# Fitting a helical minibinder to a DUF4625 protein

The binder covers a mixed surface on its target, a DUF4625 domain-containing protein from Bacteroidales: several loops, a short helix, and strands bearing positively charged arginines. The binder has 63 residues, arranged as two helices joined by a loop.

Target sequence: MRAYVFILMAITGTMLMSCHDTTEGYLKTDSARYVPDTMEIRLQLDETLDAYRMHNMAPWVSPKLQGVIGTSPIEFEVVEVEATEGGNAELFRHLVNVRGGGRMEFPLISDITPGRYRVSLRVFNEGYSHIVKDVFTFIVK

Starting binder: QEKLIQQLKNEIKQLQQFIQDMEQYRQEQQGQQGQQENYMDEDDKYYYGMMQNYLEDLLKKLQ

Predicted structure:
């Protein structure tokens, strides 16, 4: 009785391990969005209102990107920043960081100028890469 | 003085909404297998704690 159970388990396990999936992974970004899709960055900090931020040098932090479905691991990088007149898109792109799940950080203290900064991301995994254009806006005041 | 109190209240409200959205996002991801592995990673724990500490600081200032 137990011998055929082991053989059956071994056959099943071998089939699972030897299955070469001709189906590629996948990555769907059609519904990718932030909620909310904007946030404010205040360049003038108040010593009372922003005391915690200033004491800890806490960055400005976005929500995670929603609506991305695909095979893991899924990675994110900033590929473009567009700015309104007076803004410095290149500096913003250099300073902004994107982390796991598309959560973005921006430094508390920087030389960035006021403006609206629209961010586009590359979302990718091993087999796929998509651009999500103008997916989030930082409003620097 | 009155302007600062209103600014504190506004910031608290935005922060409470942000924290609530983080909690809702977690619940929605539990129903979707195959989403990002780092949904519950150390970065998320850090940001959640940071936001709660900031909220606590602001609430103390209203008292």
């Amino acid at each position: 009785m137990r011998a055929y159970v082991f053989i059956l388990m071994a056959i099943t396990g071998t089939m699972l391990m030897s299955c070469h999936d001709t189906t590629e992974g996948y990555l769907k970004t059609d519904s990718a969005r932030y909620v909310p899709d904007t946030m404010e960055i205040r360049l003038q900090l108040d010593e009372t209102l922003d005391a915690y931020r200033m004491h800890n040098m806490a960055p400005w932090v976005s929500p995670k990107l929603q609506g991305v479905i695909g095979t893991s691991p899924i990675e994110f990088e900033v590929v473009e920043v567009e700015a309104t007149e007076g803004g410095n898109a290149e500096l913003f792109r250099h300073l902004v960081n994107v982390r796991g799940g598309g959560r973005m950080e921006f430094p508390l203290i920087s030389d960035i100028t006021p403006g609206r900064y629209r961010v586009s991301l590359r979302v990718f995994n091993e087999g796929y890469s998509h651009i999500v254009k103008d997916v989030f806006t930082f409003i620097v005041k | 003085q009155e302007k600062l109190i209103q600014q504190l209240k506004n910031e608290i409200k935005q922060l409470q909404q942000f924290i609530q959205d983080m909690e809702q996002y977690r619940q929605e991801q539990q129903g979707q297998q195959g989403q990002q592995e780092n949904y519950m990673d150390e970065d998320d724990k850090y940001y959640y704690g940071m936001m709660q500490n900031y909220l606590e600081d602001l609430l103390k200032k209203l008292q």

All structures and binding outcomes here are computed, and none has been tested by experiment. Each mutant is made from the working design, the best so far, and compared with it.

## 1. Q7I

Does Q7I make a better, worse or equivalent binder? A far worse one, by prediction. Gln7, in the binder's first helix, only grazes target Leu49, yet with isoleucine the binder cannot be placed reliably on the target. So faint a contact does not explain so large a loss, and Gln7 stays.

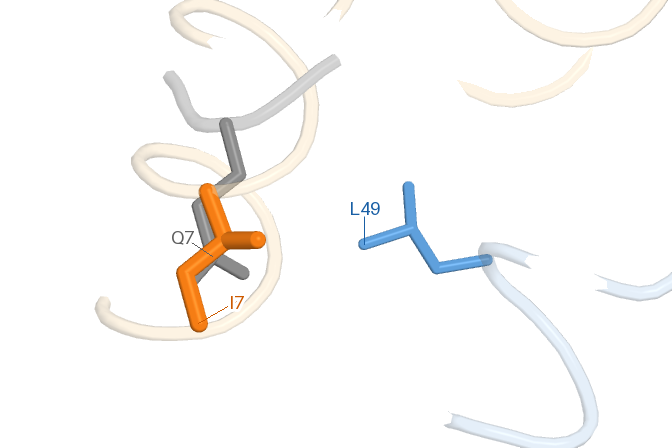
Q7I beside target Leu49, with the old side chain gray, the new one orange and the target blue. Throughout, dashed lines are the polar contacts of just the one model drawn; only those that persist from model to model count as bonds in the text.

## 2. N53G

Where does N53G land relative to the working design? Above it in predicted binding, so it is carried forward. Asn53, in the binder's second helix, rests against target Tyr52, which glycine hardly reaches. Elsewhere, binder Gln7 and Leu8 gain packing on target Leu49 and Thr48 respectively, while binder Glu11, Tyr25 and Met50 lose some. Removing the side chain may let the helices settle differently.

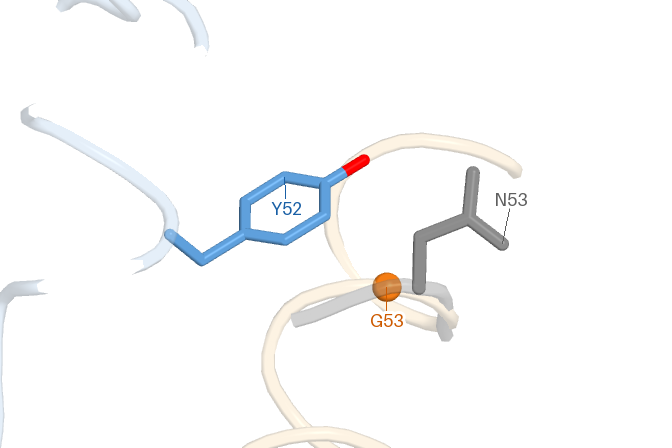
N53G beside target Tyr52.

## 3. Q14R

Is Q14R predicted to bind more strongly? No, it appears comparable. Neither side chain at this first-helix position holds a lasting target contact. Binder Glu11 loses its salt bridge to target Arg42 at no evident cost, and Gln14 stays.

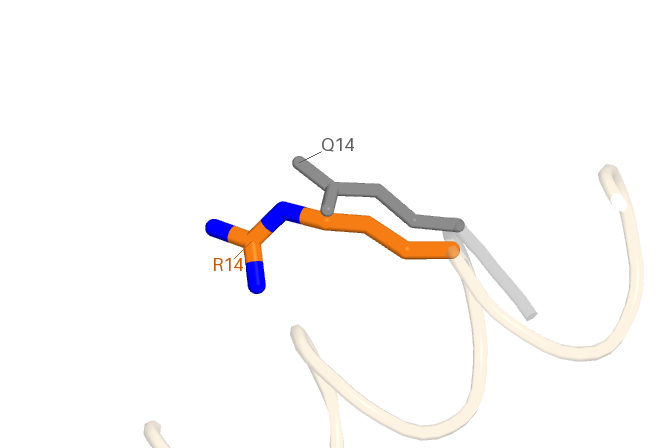
Q14R, with no target residue near enough to draw.

## 4. Q29N

What kind of news is Q29N for binding? Neutral news, the prediction says. The substitution shortens a first-helix amide side chain that has no steady target partner at either length. Binder Leu8 slips off target Thr48, and the mutant is set aside.

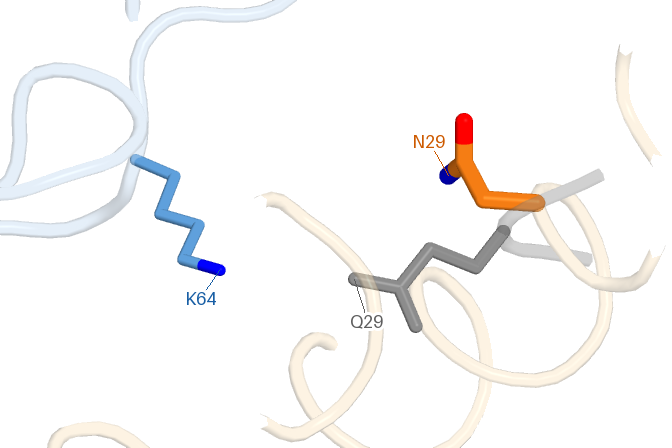
Q29N with target Lys64.

## 5. D21S

Would D21S make binding worse or better? Better, as modelled, and it joins the working design. First-helix Asp21 only brushes target Val35, whereas serine hydrogen-bonds to that loop residue's backbone. Binder Phe18, Tyr25 and Glu28 also gain packing on target Val61, Leu65 and Gln66 respectively, though some packing elsewhere is lost. A small, uncharged hydroxyl plausibly lets this stretch of helix sit closer to the loops.

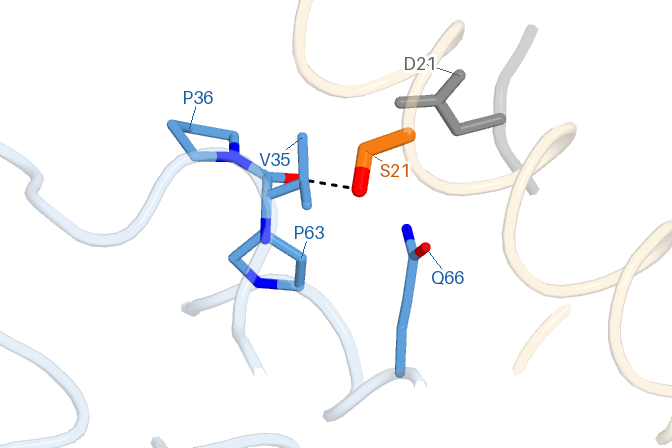
D21S among target Val35, Pro36, Pro63 and Gln66.

## 6. D41S

Is binding preserved, improved or reduced after D41S? It is predicted to be preserved. Asp41, in the binder's loop, forms a salt bridge with target Lys64, while serine finds no steady partner. Binder Asp43 also loses its bridge to target Arg103. The remaining acidic contacts may suffice, but without a gain, Asp41 stays.

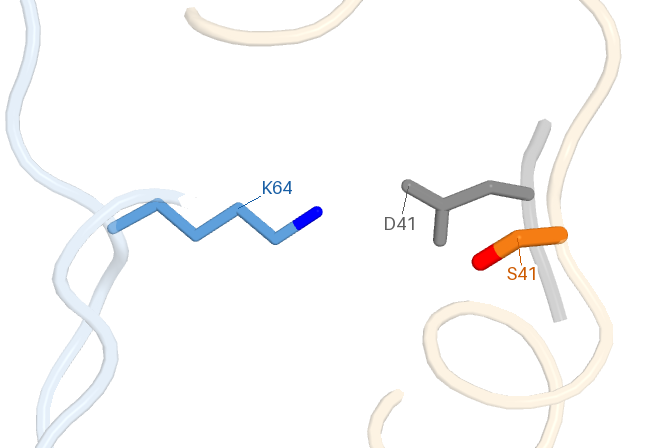
D41S beside target Lys64.

## 7. D43I

How should we rate D43I: better, worse or equivalent? Worse, by prediction. Second-helix Asp43 pairs with target Lys64, Arg99 and Arg103. Isoleucine engages none of them, and binder Asp41 loses its bridge to target Lys64 too. A hydrocarbon cannot complement this positive patch, which likely accounts for the loss. Asp43 is retained.

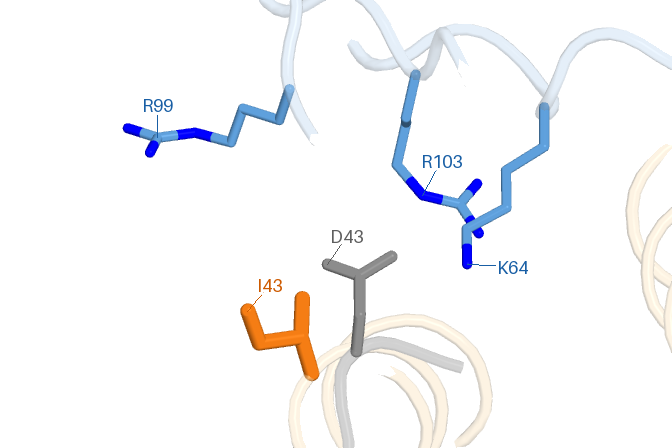
D43I with target Lys64, Arg99 and Arg103.

## 8. E28T

Where does E28T stand against the working design? Below it in computed binding. First-helix Glu28 lies against target Gln66 and hydrogen-bonds to the backbone of target Gly67. Threonine does neither, probably because it is too short to reach the loop, so Glu28 stays.

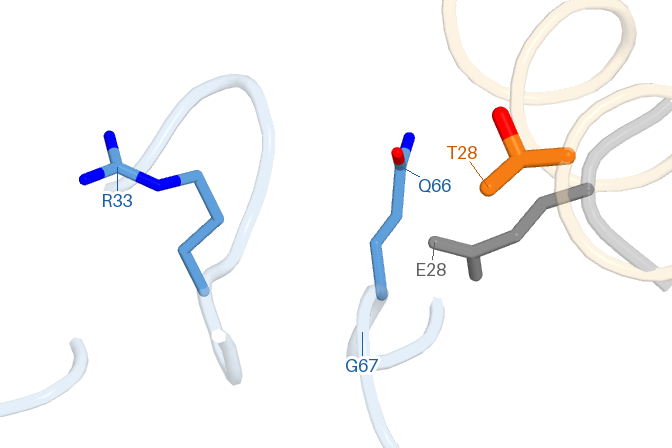
E28T with target Arg33, Gln66 and Gly67.

## 9. Y25K

Is Y25K expected to bind more strongly? No, it is predicted to bind far more weakly. First-helix Tyr25 presses against target Lys64 and Leu65, while lysine makes no lasting contact. Binder Ser21 and Glu28 lose their hydrogen bonds to the target backbone, and Glu28 its packing as well. The ring may seat this whole segment, and a positive charge near target Lys64 could add repulsion. Tyr25 remains.

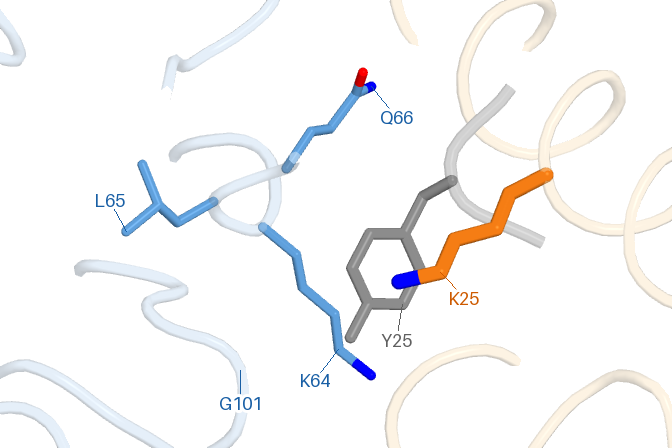
Y25K among target Lys64, Leu65, Gln66 and Gly101.

## 10. L8M

Frankly, is L8M good or bad news for binding? Neither, in the prediction. Leucine and methionine both meet target Leu49 from the first helix, suggesting that either hydrophobic chain will serve. Binder Glu11 takes over from Gln7 in packing on that leucine and no longer sits near the like charge of target Asp50. With no net gain, Leu8 stays.

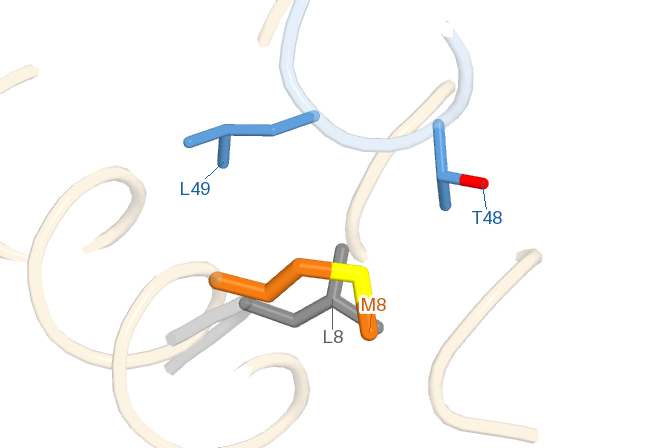
L8M beside target Thr48 and Leu49.

## 11. Y54M

Would Y54M weaken binding or strengthen it? Neither, as computed. Second-helix Tyr54 lies against Tyr52 and Arg53 of the target's helix, and methionine covers the same residues, while binder Tyr47 gains packing on target Glu105. Bulk seems to matter more here than an aromatic ring. Tyr54 is kept.

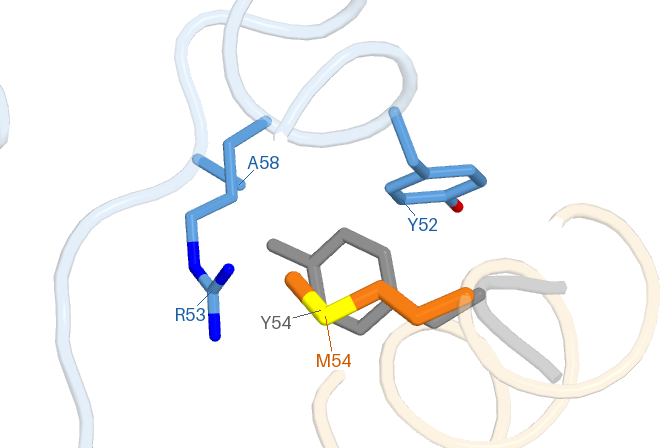
Y54M with target Tyr52, Arg53 and Ala58.

## 12. Y47D

Does Y47D preserve, improve or reduce binding? It preserves predicted binding. Second-helix Tyr47 packs against target Val61 and Arg103 and hydrogen-bonds to target Arg99 and Glu105. Aspartate gives up Val61 and Glu105 but forms salt bridges with both arginines. Binder Met50 gains contact with target Tyr52 and Asn56, while binder Asp43 loses its bridge to target Arg103. The trades apparently cancel, and the substitution is not adopted.

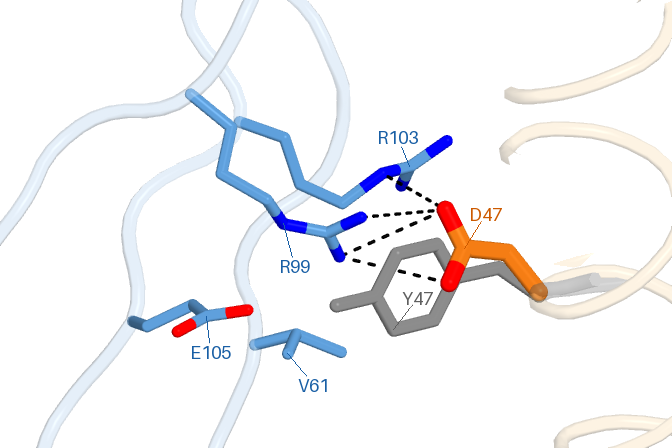
Y47D among target Val61, Arg99, Arg103 and Glu105.

## 13. E11L

Is the E11L mutant a better, worse or equivalent binder? Far worse, by prediction. First-helix Glu11 forms a salt bridge with target Arg42, despite lying near the negative target Asp50. With leucine, no dependable bound arrangement emerges. The carboxylate may help position the helix, and it is retained.

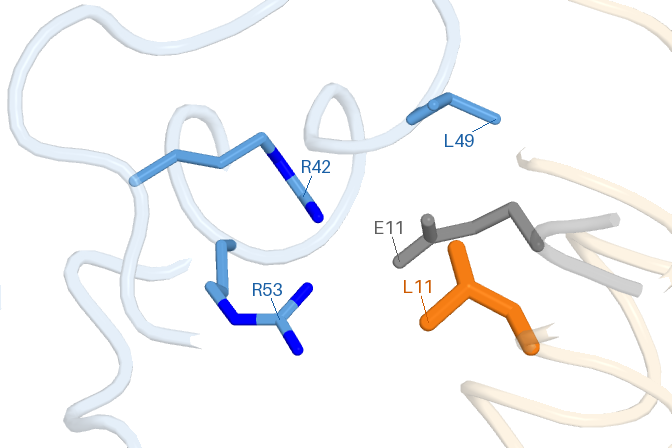
E11L with target Arg42, Leu49 and Arg53.

## 14. E11A

Where does E11A land beside the working design? Far below it in predicted binding, so Glu11 stays. Alanine also removes the partner of target Arg42 and leaves the binder's placement uncertain. Since small and large nonpolar residues both fail, lost charge or polarity is a likelier cause than crowding. Still, Q14R loses that bridge harmlessly, so the single pairing is probably not the whole explanation.

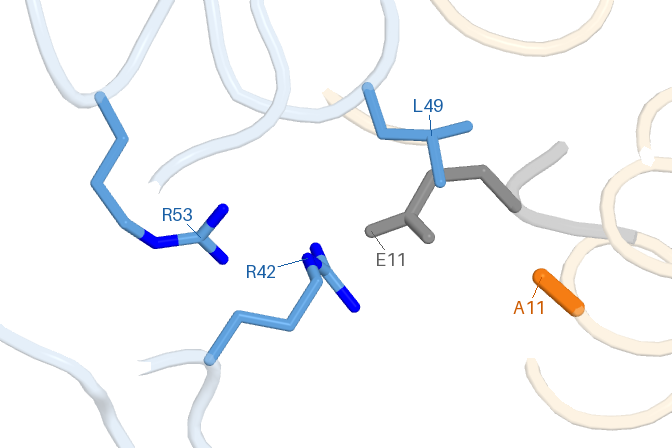
E11A with target Arg42, Leu49 and Arg53.

## 15. S21Y

Is S21Y predicted to strengthen binding? No, modelled binding is far weaker. Tyrosine trades the first-helix serine's backbone hydrogen bond for packing on target Val35 and Pro36. Meanwhile, binder Phe18 loses target Val61, and binder Glu28 loses target Gln66 and Gly67. The large ring probably props the helix away from the loops, so Ser21 stays.

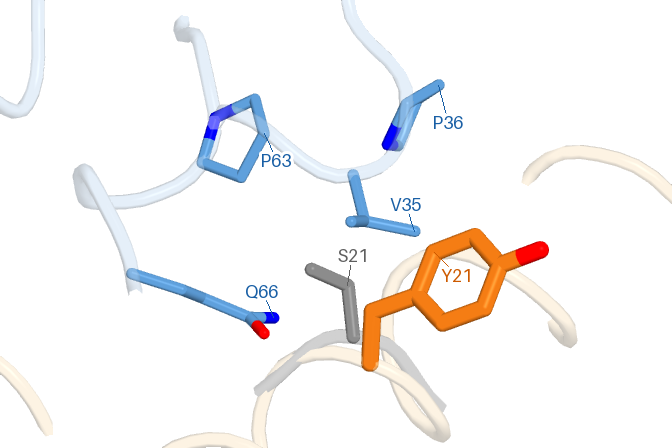
S21Y among target Val35, Pro36, Pro63 and Gln66.

## 16. Y47W

Is Y47W good or bad news for binding? Good news: predicted binding rises, and the substitution is carried forward. Tryptophan gives up the second-helix tyrosine's hydrogen bonds to target Arg99 and Glu105, but keeps target Val61 and Arg103 and extends to Ala58 and Pro59. Binder Met50 also picks up target Tyr52 and Asn56. That happens with the neutral Y47D too, so the broader ring's coverage of nonpolar loop surface is the likelier source of the gain.

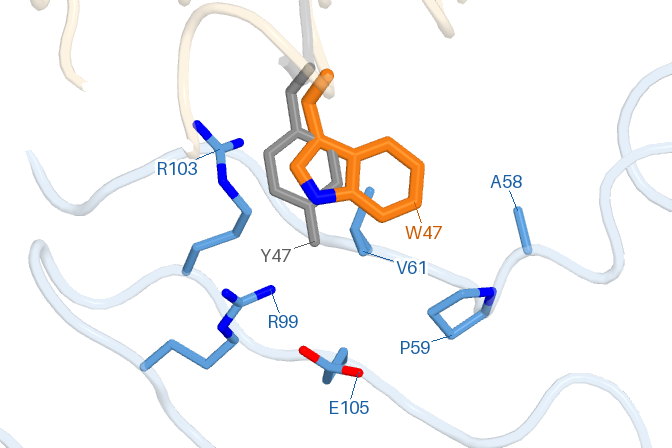
Y47W among target Ala58, Pro59, Val61, Arg99, Arg103 and Glu105.

## 17. M50F

Would M50F make binding worse or better? Neither, as modelled. Second-helix Met50 touches target Tyr52 and Asn56, and phenylalanine adds target Arg53 and Ala58. Binder Tyr54 also gains a hydrogen bond to the backbone of target Leu49. The contacts do not explain why these additions bring no benefit, and Met50 stays.

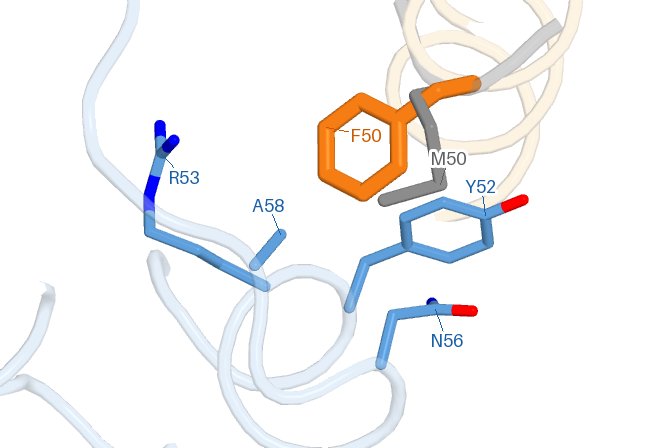
M50F among target Tyr52, Arg53, Asn56 and Ala58.

## What this target wants

The best design combines N53G, D21S and Y47W. It is predicted to bind far better than the starting binder, with a confidently modelled interface.

Final binder: QEKLIQQLKNEIKQLQQFIQSMEQYRQEQQGQQGQQENYMDEDDKYWYGMMQGYLEDLLKKLQ

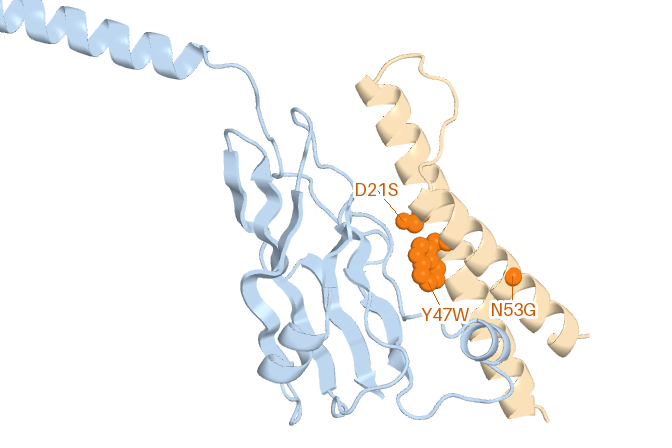
The final complex, with the target pale blue, the binder pale orange and the substitutions N53G, D21S and Y47W as orange spheres.

On the binder's first helix, the predictions favor glutamate at 11 near target Arg42, a small hydrogen-bonding serine at 21, an aromatic ring at 25, and a glutamate at 28 long enough to reach the target backbone. On the second helix, they favor aspartate at 43 facing the positive patch, tryptophan at 47 across the nonpolar loop surface, and glycine over asparagine at 53. Binder positions 8, 50 and 54 supply packing, and each tolerates the hydrophobic alternative tried.

The predictions argue against nonpolar replacements at binder positions 7, 11 and 43, a bulky ring at 21, lysine at 25 and a shorter chain at 28. More broadly, they favor side chains that fit without costing their neighbors a hold on the target's loops, since added contact alone does not ensure a gain.